Nanobody variants against a putative phage metallopeptidase domain-containing protein

The target was a bacterial putative phage metallopeptidase domain-containing protein, or possibly one domain of it. The site comprised a helix near its N terminus, the following loop and the C-terminal helix and tail.

Target sequence: MAKLKSQRLEWEKAEDITHSLREILLKLDLPHIDPYRIFCFRTQGSKSRSYARIWSFPKIFQTALNIKPAYVIEVLSRHFDKLDHDSKKKVLIHELLHIPKNFSGALLPHRSRSRHLGKLADKLFKEYKKISNS

Starting nanobody (VHH), numbered sequentially like the target: QVQLQESGGGLVQPGGSLRLSCAASGFTFSSYSMSWVRQAPGEGREWVSSIRASDGFIFYAKSVKGRFTIARDNVKNTLYLLMDSLKSDDTAVYYCAKIRSILLGGGTSWGQGTQVTVSS

The predicted pose of the binder on its target:
Amino acid sequence: MAKLKSQRLEWEKAEDITHSLREILLKLDLPHIDPYRIFCFRTQGSKSRSYARIWSFPKIFQTALNIKPAYVIEVLSRHFDKLDHDSKKKVLIHELLHIPKNFSGALLPHRSRSRHLGKLADKLFKEYKKISNS
Amino acid sequence: QVQLQESGGGLVQPGGSLRLSCAASGFTFSSYSMSWVRQAPGEGREWVSSIRASDGFIFYAKSVKGRFTIARDNVKNTLYLLMDSLKSDDTAVYYCAKIRSILLGGGTSWGQGTQVTVSS
């Protein structure tokens, strides 16, 4: 039996996810989202049951580092990579909907918007499927 | 009323070129992202390329990247697809699509399509 030492989180750049997000942004026309300011990673070794996460970029860090707003989307390989193609797209659409219209680096409040975002994500996934089945 | 009318299709030899046009009316063309989608007989629709209204961001399907060029003319309200190095696999009906906008509303709208046939 190969005993892995205490698993560390390992992040790798996920170009496949970057490609998928750019495709989604164009098929669904999410005009407030800058595709060049979304950075995508795949996480190995996470104990989380989540499929994906989106990370904010707090304004104080933007000011301290003098850089523009951005977001990181990570997919958690343990569970995400097992999803079928459609489910992967739906997860990614849902993560993008947490980005506010001002693209500030903040995230939408979960409690005030969670029911609306879920319904919107389902609607958008159906529209995504209509534009192309390939 | 949204109207999208494709033209420029035809019969062409492998390696040839075509320029498709999509004349748009009945909506503020410059405010909407636009796409080309194609469908071969007996197959599902295949997305080809899109151009985003807000910043002009362009993305191509892997199958056409490097051979096809999407462009839009917001003065003439016309979307273009320049197709070079055509292959038999490119044979399809090509549709122009106005993409639904979350901000502006309206549904996704499709043209009638234009046939492209790459003869063997």

All structures were predicted, and the binding outcomes were computed from their interfaces rather than measured. At the start, the binder's CDR2 surrounded target L26, its framework residues V37 and W110 met target I131, and CDR3 lay along target L28 to P31. Each step was made from, and compared with, the best variant so far, called the working design.

Step 1 combined S33T in CDR1 with L103Y and L104K in CDR3, and predicted binding was improved. T33 kept serine's hydrogen bond to target D29 and also reached L26. Y103 retained contact with target P31 and K101 and added a hydrogen bond to H32, while position 104 had no steady contact before or after. The contributions were not separated here, and all three changes entered the working design.

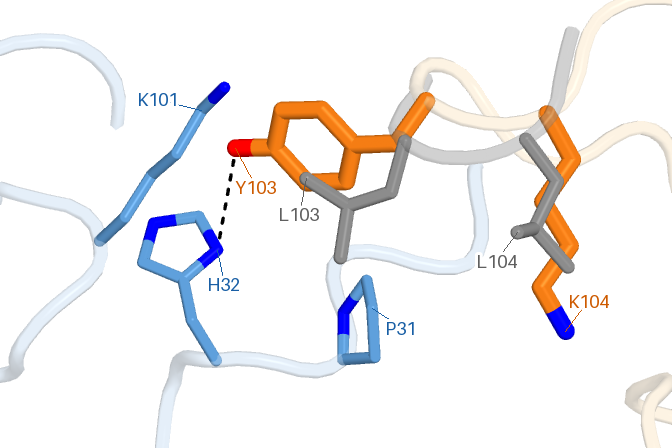
L103Y and L104K with target P31, H32 and K101, showing old side chains in gray, new ones in orange and target residues in blue. Each close-up shows one of several predicted models, with close polar atoms joined by dashes; the text counts only contacts that most of the models share.

Step 2, the reversal T33S, reduced predicted binding. Serine still bonded to target D29 but no longer touched L26, suggesting that threonine's methyl group supplied useful packing in this background. T33 stayed.

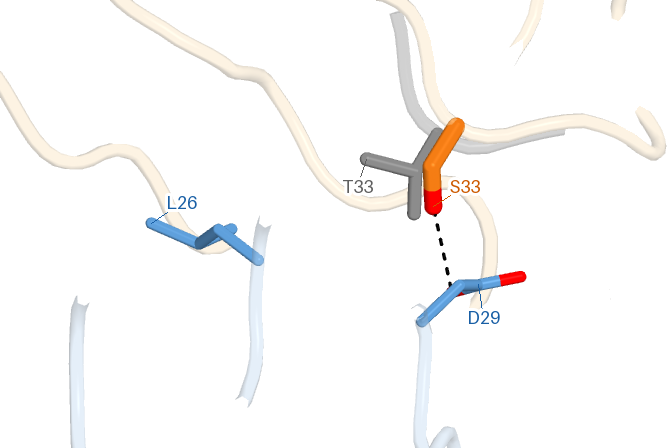
T33S beside target L26 and D29.

In step 3, the CDR2 changes S50Y, S54D and F57S gave a much poorer predicted binder, which was discarded. S50 had rested against target L26, S54 had grazed P31, and F57 had covered R22, L26, P35 and Y36. The variant could not be placed reliably, so crowding by tyrosine and loss of the phenyl ring were only possible explanations.

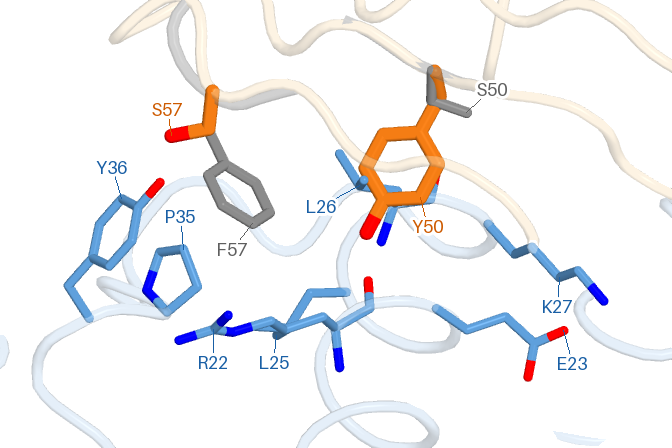
F57S and S50Y overlaid on the earlier pose, near target R22, L26, P35 and Y36.

Step 4 introduced T33S with I102V and Y103L in CDR3, and scored below the working design. S33 kept only its bond to target D29. Position 102 moved from target L30 and L124 to K123, L124 and E127, and L103 held none of tyrosine's contacts. CDR3 appeared to have slipped off the target loop, and the changes were not kept.

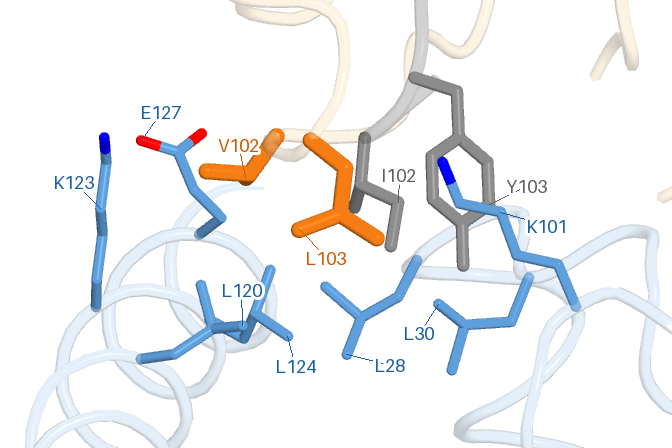
I102V and Y103L with target L30, K101, K123, L124 and E127.

T108V in CDR3, step 5, was predicted to strengthen binding and was carried forward. Replacing the hydroxyl with a methyl group left this residue only brushing target I131, but binder V37 regained contact with I131. Meanwhile, binder I102 lost target L30, and Y103 lost its bond to target H32. A less polar environment around I131 may have helped, although the contacts did not clearly explain the gain.

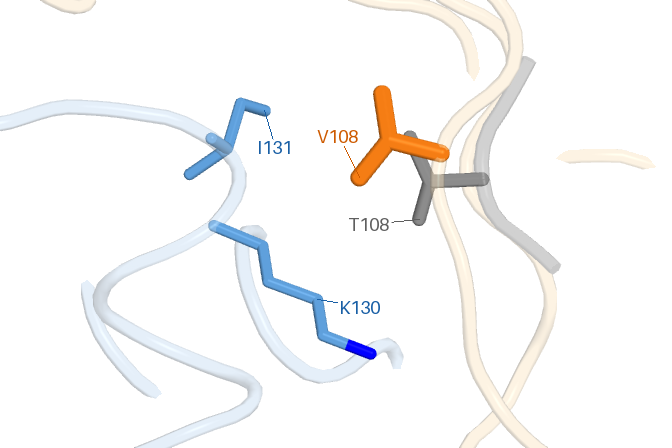
T108V near target K130 and I131.

Step 6 made S50D, I99W and V108I, and predicted binding was greatly reduced. S50 had adjoined target L26, while CDR3 residues I99 and, marginally, V108 had touched target I131. No dependable binding mode emerged. A charge beside leucine or extra bulk near isoleucine could each have been costly, and the set was rejected.

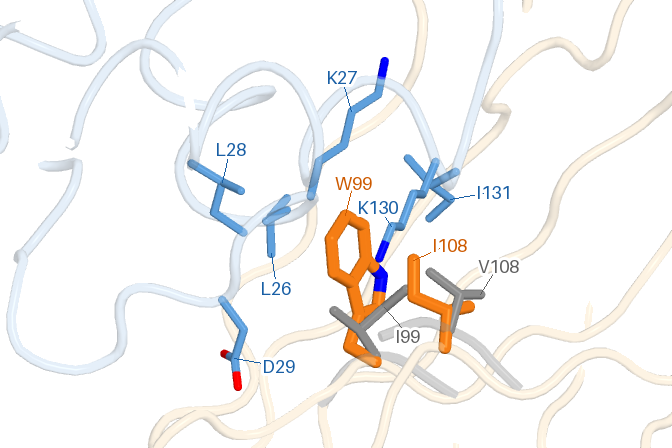
I99W and V108I overlaid on the earlier pose, with target L28, D29, K130 and I131.

With T33Y, step 7, the nanobody was expected to be a much weaker binder. Threonine had packed against and hydrogen-bonded to target D29, whereas the variant's position was uncertain. Tyrosine carries its hydroxyl beyond a large ring, which probably did not fit where serine and threonine did. T33 was retained.

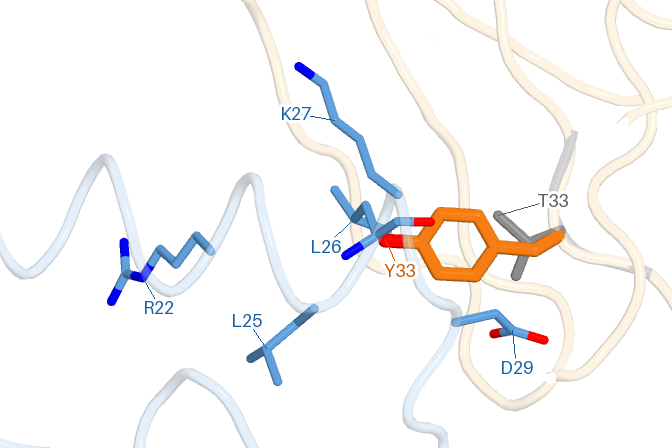
T33Y overlaid on the earlier pose, near target L26, K27 and D29.

Step 8 repeated T33S, now alongside V108, and predicted binding was essentially unchanged. Serine lost some packing against target D29 but preserved the hydrogen bond. Threonine no longer reached target L26 in this working design, perhaps explaining why its methyl group mattered less than in step 2. The working design stayed the same.

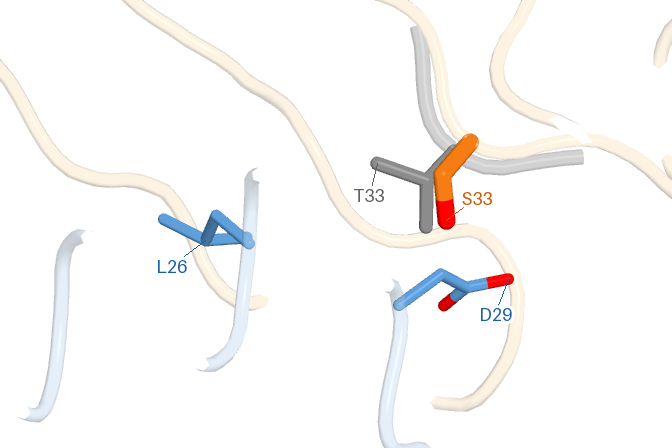
T33S in step 8, with target L26 and D29.

R52W in CDR2, step 9, was predicted to weaken binding sharply and was dropped. Arginine had lain against target L26 while hydrogen-bonding to the backbone of L30 and I33. Tryptophan's rigid ring, with its single donor, was unlikely to reproduce that bridge, though the modelled complex was too uncertain to show this.

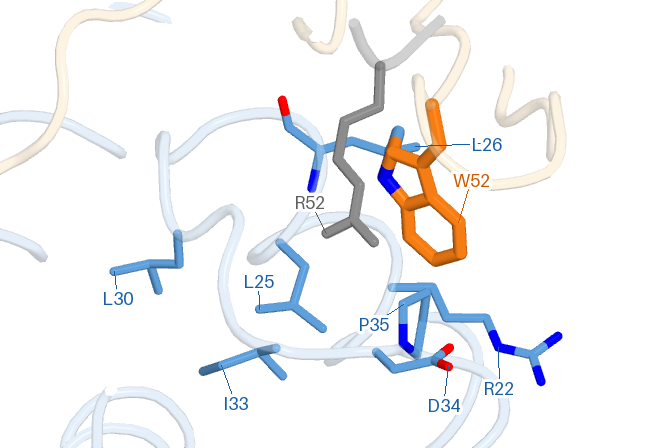
R52W among target L26, L30, I33 and P35.

Step 10 combined D55L in CDR2 with S101Y and Y103E in CDR3, and scored far below the working design. D55 had only skimmed target P35, but S101 had bonded to the backbone of target D29, and Y103 had contacted target L30, H32 and K101. No reliable complex was predicted. Bulk at binder position 101 or lost packing at 103 might have been responsible, and none of the changes was kept.

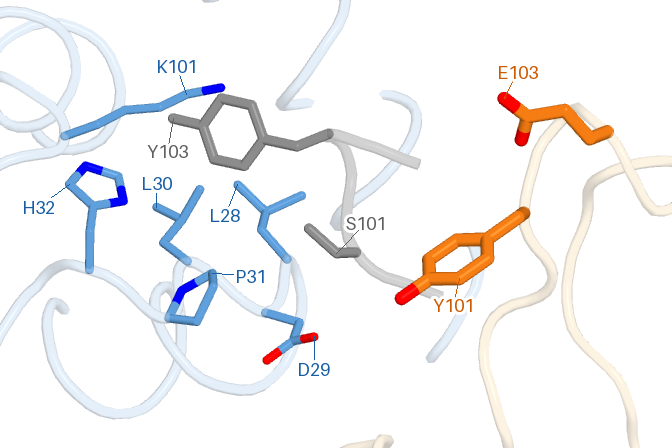
S101Y and Y103E overlaid on the earlier pose, with target D29, L30, H32 and K101.

Step 11, F57L, produced a much poorer predicted binder. Leucine still touched target L26, P35 and Y36 but lost R22, and new framework contacts with target I131 and S134 did not compensate. This suggested that the patch favored a broad aromatic face, which can lie against arginine, over a smaller aliphatic group. F57 stayed.

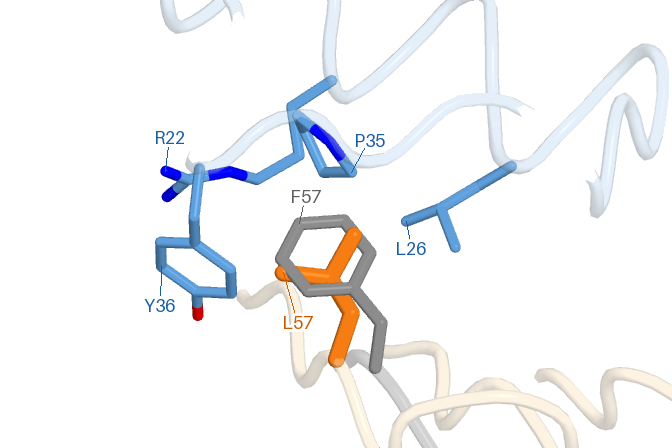
F57L with target R22, L26, P35 and Y36.

In step 12, S35L in CDR1 greatly reduced predicted binding and was set aside. Serine had made only glancing contact with target I131, and the variant had no trustworthy placement. Lost contacts explained little, but there may have been no room for leucine.

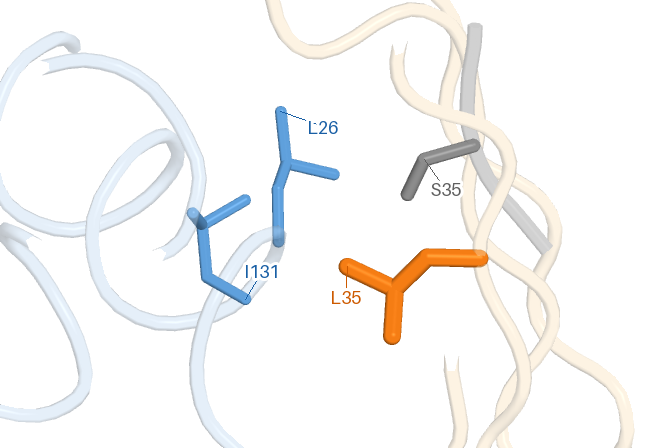
S35L near target L26 and I131.

Step 13 reapplied T33S, I102V and Y103L, and scored above the working design, which it replaced. S33 kept the bond to target D29. V102 preserved isoleucine's backbone hydrogen bond with target L28 and its contacts with L124 and E127, and added packing against L28 and L30. L103 stayed on target L30 and exchanged H32 and K101 for P31. The same changes had reduced predicted binding in step 4, where the only difference was threonine at position 108, so V108 may have altered how CDR3 settled.

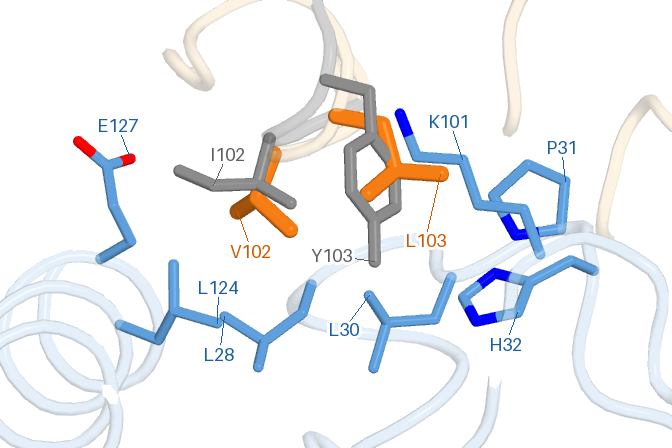
I102V and Y103L with target L28, L30, P31, L124 and E127.

Step 14 brought together R52H, F57V and L103Y, and the variant was expected to be a far weaker binder. Its arrangement on the target was unresolved, and it was discarded. L103 had covered target L30 and P31, but tyrosine had been tolerated there earlier. Shortening R52, which bonded to the target loop's backbone, and removing the F57 ring from target R22, L26, P35 and Y36 seemed likelier causes.

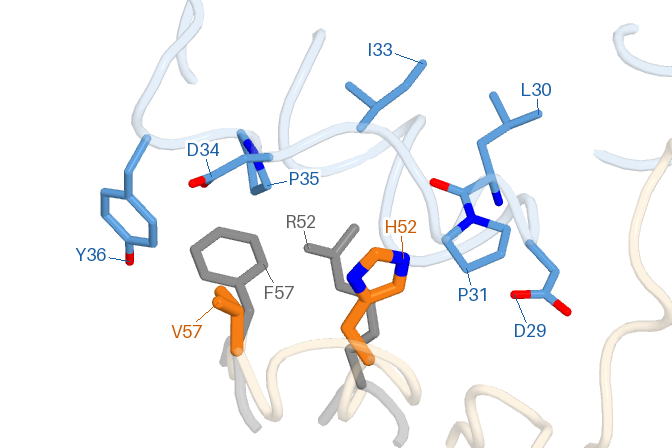
R52H and F57V near target L30, I33, P35 and Y36.

F59V in CDR2, step 15, left predicted binding about the same and was not adopted. Valine lost target H19 but retained R22 and L26, implying that this ring and its reach to H19 were dispensable.

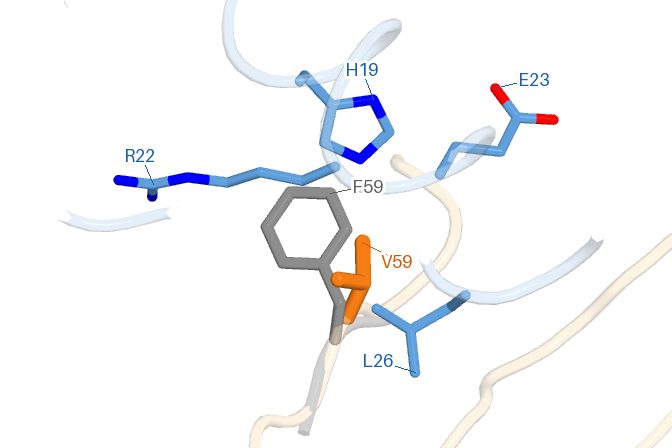
F59V with target H19, R22, E23 and L26.

The best design overall came from step 13. It differed from the start by I102V, L104K and T108V, and was a far better predicted binder, with a confidently modelled interface.

Final sequence: QVQLQESGGGLVQPGGSLRLSCAASGFTFSSYSMSWVRQAPGEGREWVSSIRASDGFIFYAKSVKGRFTIARDNVKNTLYLLMDSLKSDDTAVYYCAKIRSVLKGGGVSWGQGTQVTVSS

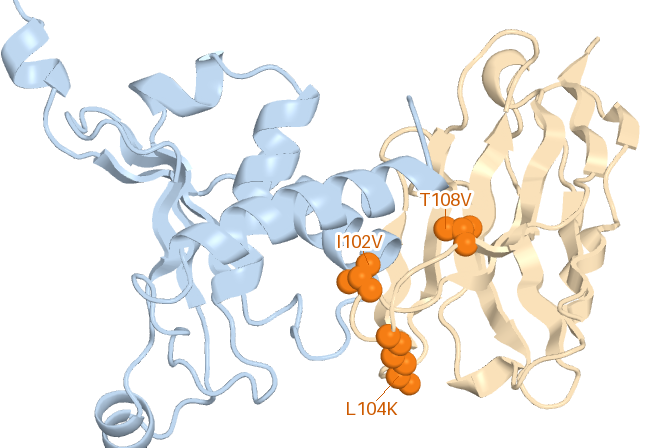
The final complex, with the target in pale blue, the binder in pale orange and side chains that differ from the start as orange spheres.

Against this target, the predictions favored a binder with arginine at 52 to hydrogen-bond to the backbone of target L30 and I33, and phenylalanine at 57 to cover target R22, L26, P35 and Y36. Binder position 33 suited a small hydroxyl side chain facing target D29, whereas 59 tolerated a smaller hydrophobic one. In CDR3, V102 and L103 were favored against target L28, L30 and P31 when V108 was present, while binder V37, I99 and W110 gave target I131 nonpolar partners. The predictions argued against bulky residues at binder positions 33 and 35 and against the replacements tried for R52 and F57. Added bulk or charge at 50, 99 and 101, and glutamate at 103, also appeared unfavorable, but were tested only in combination.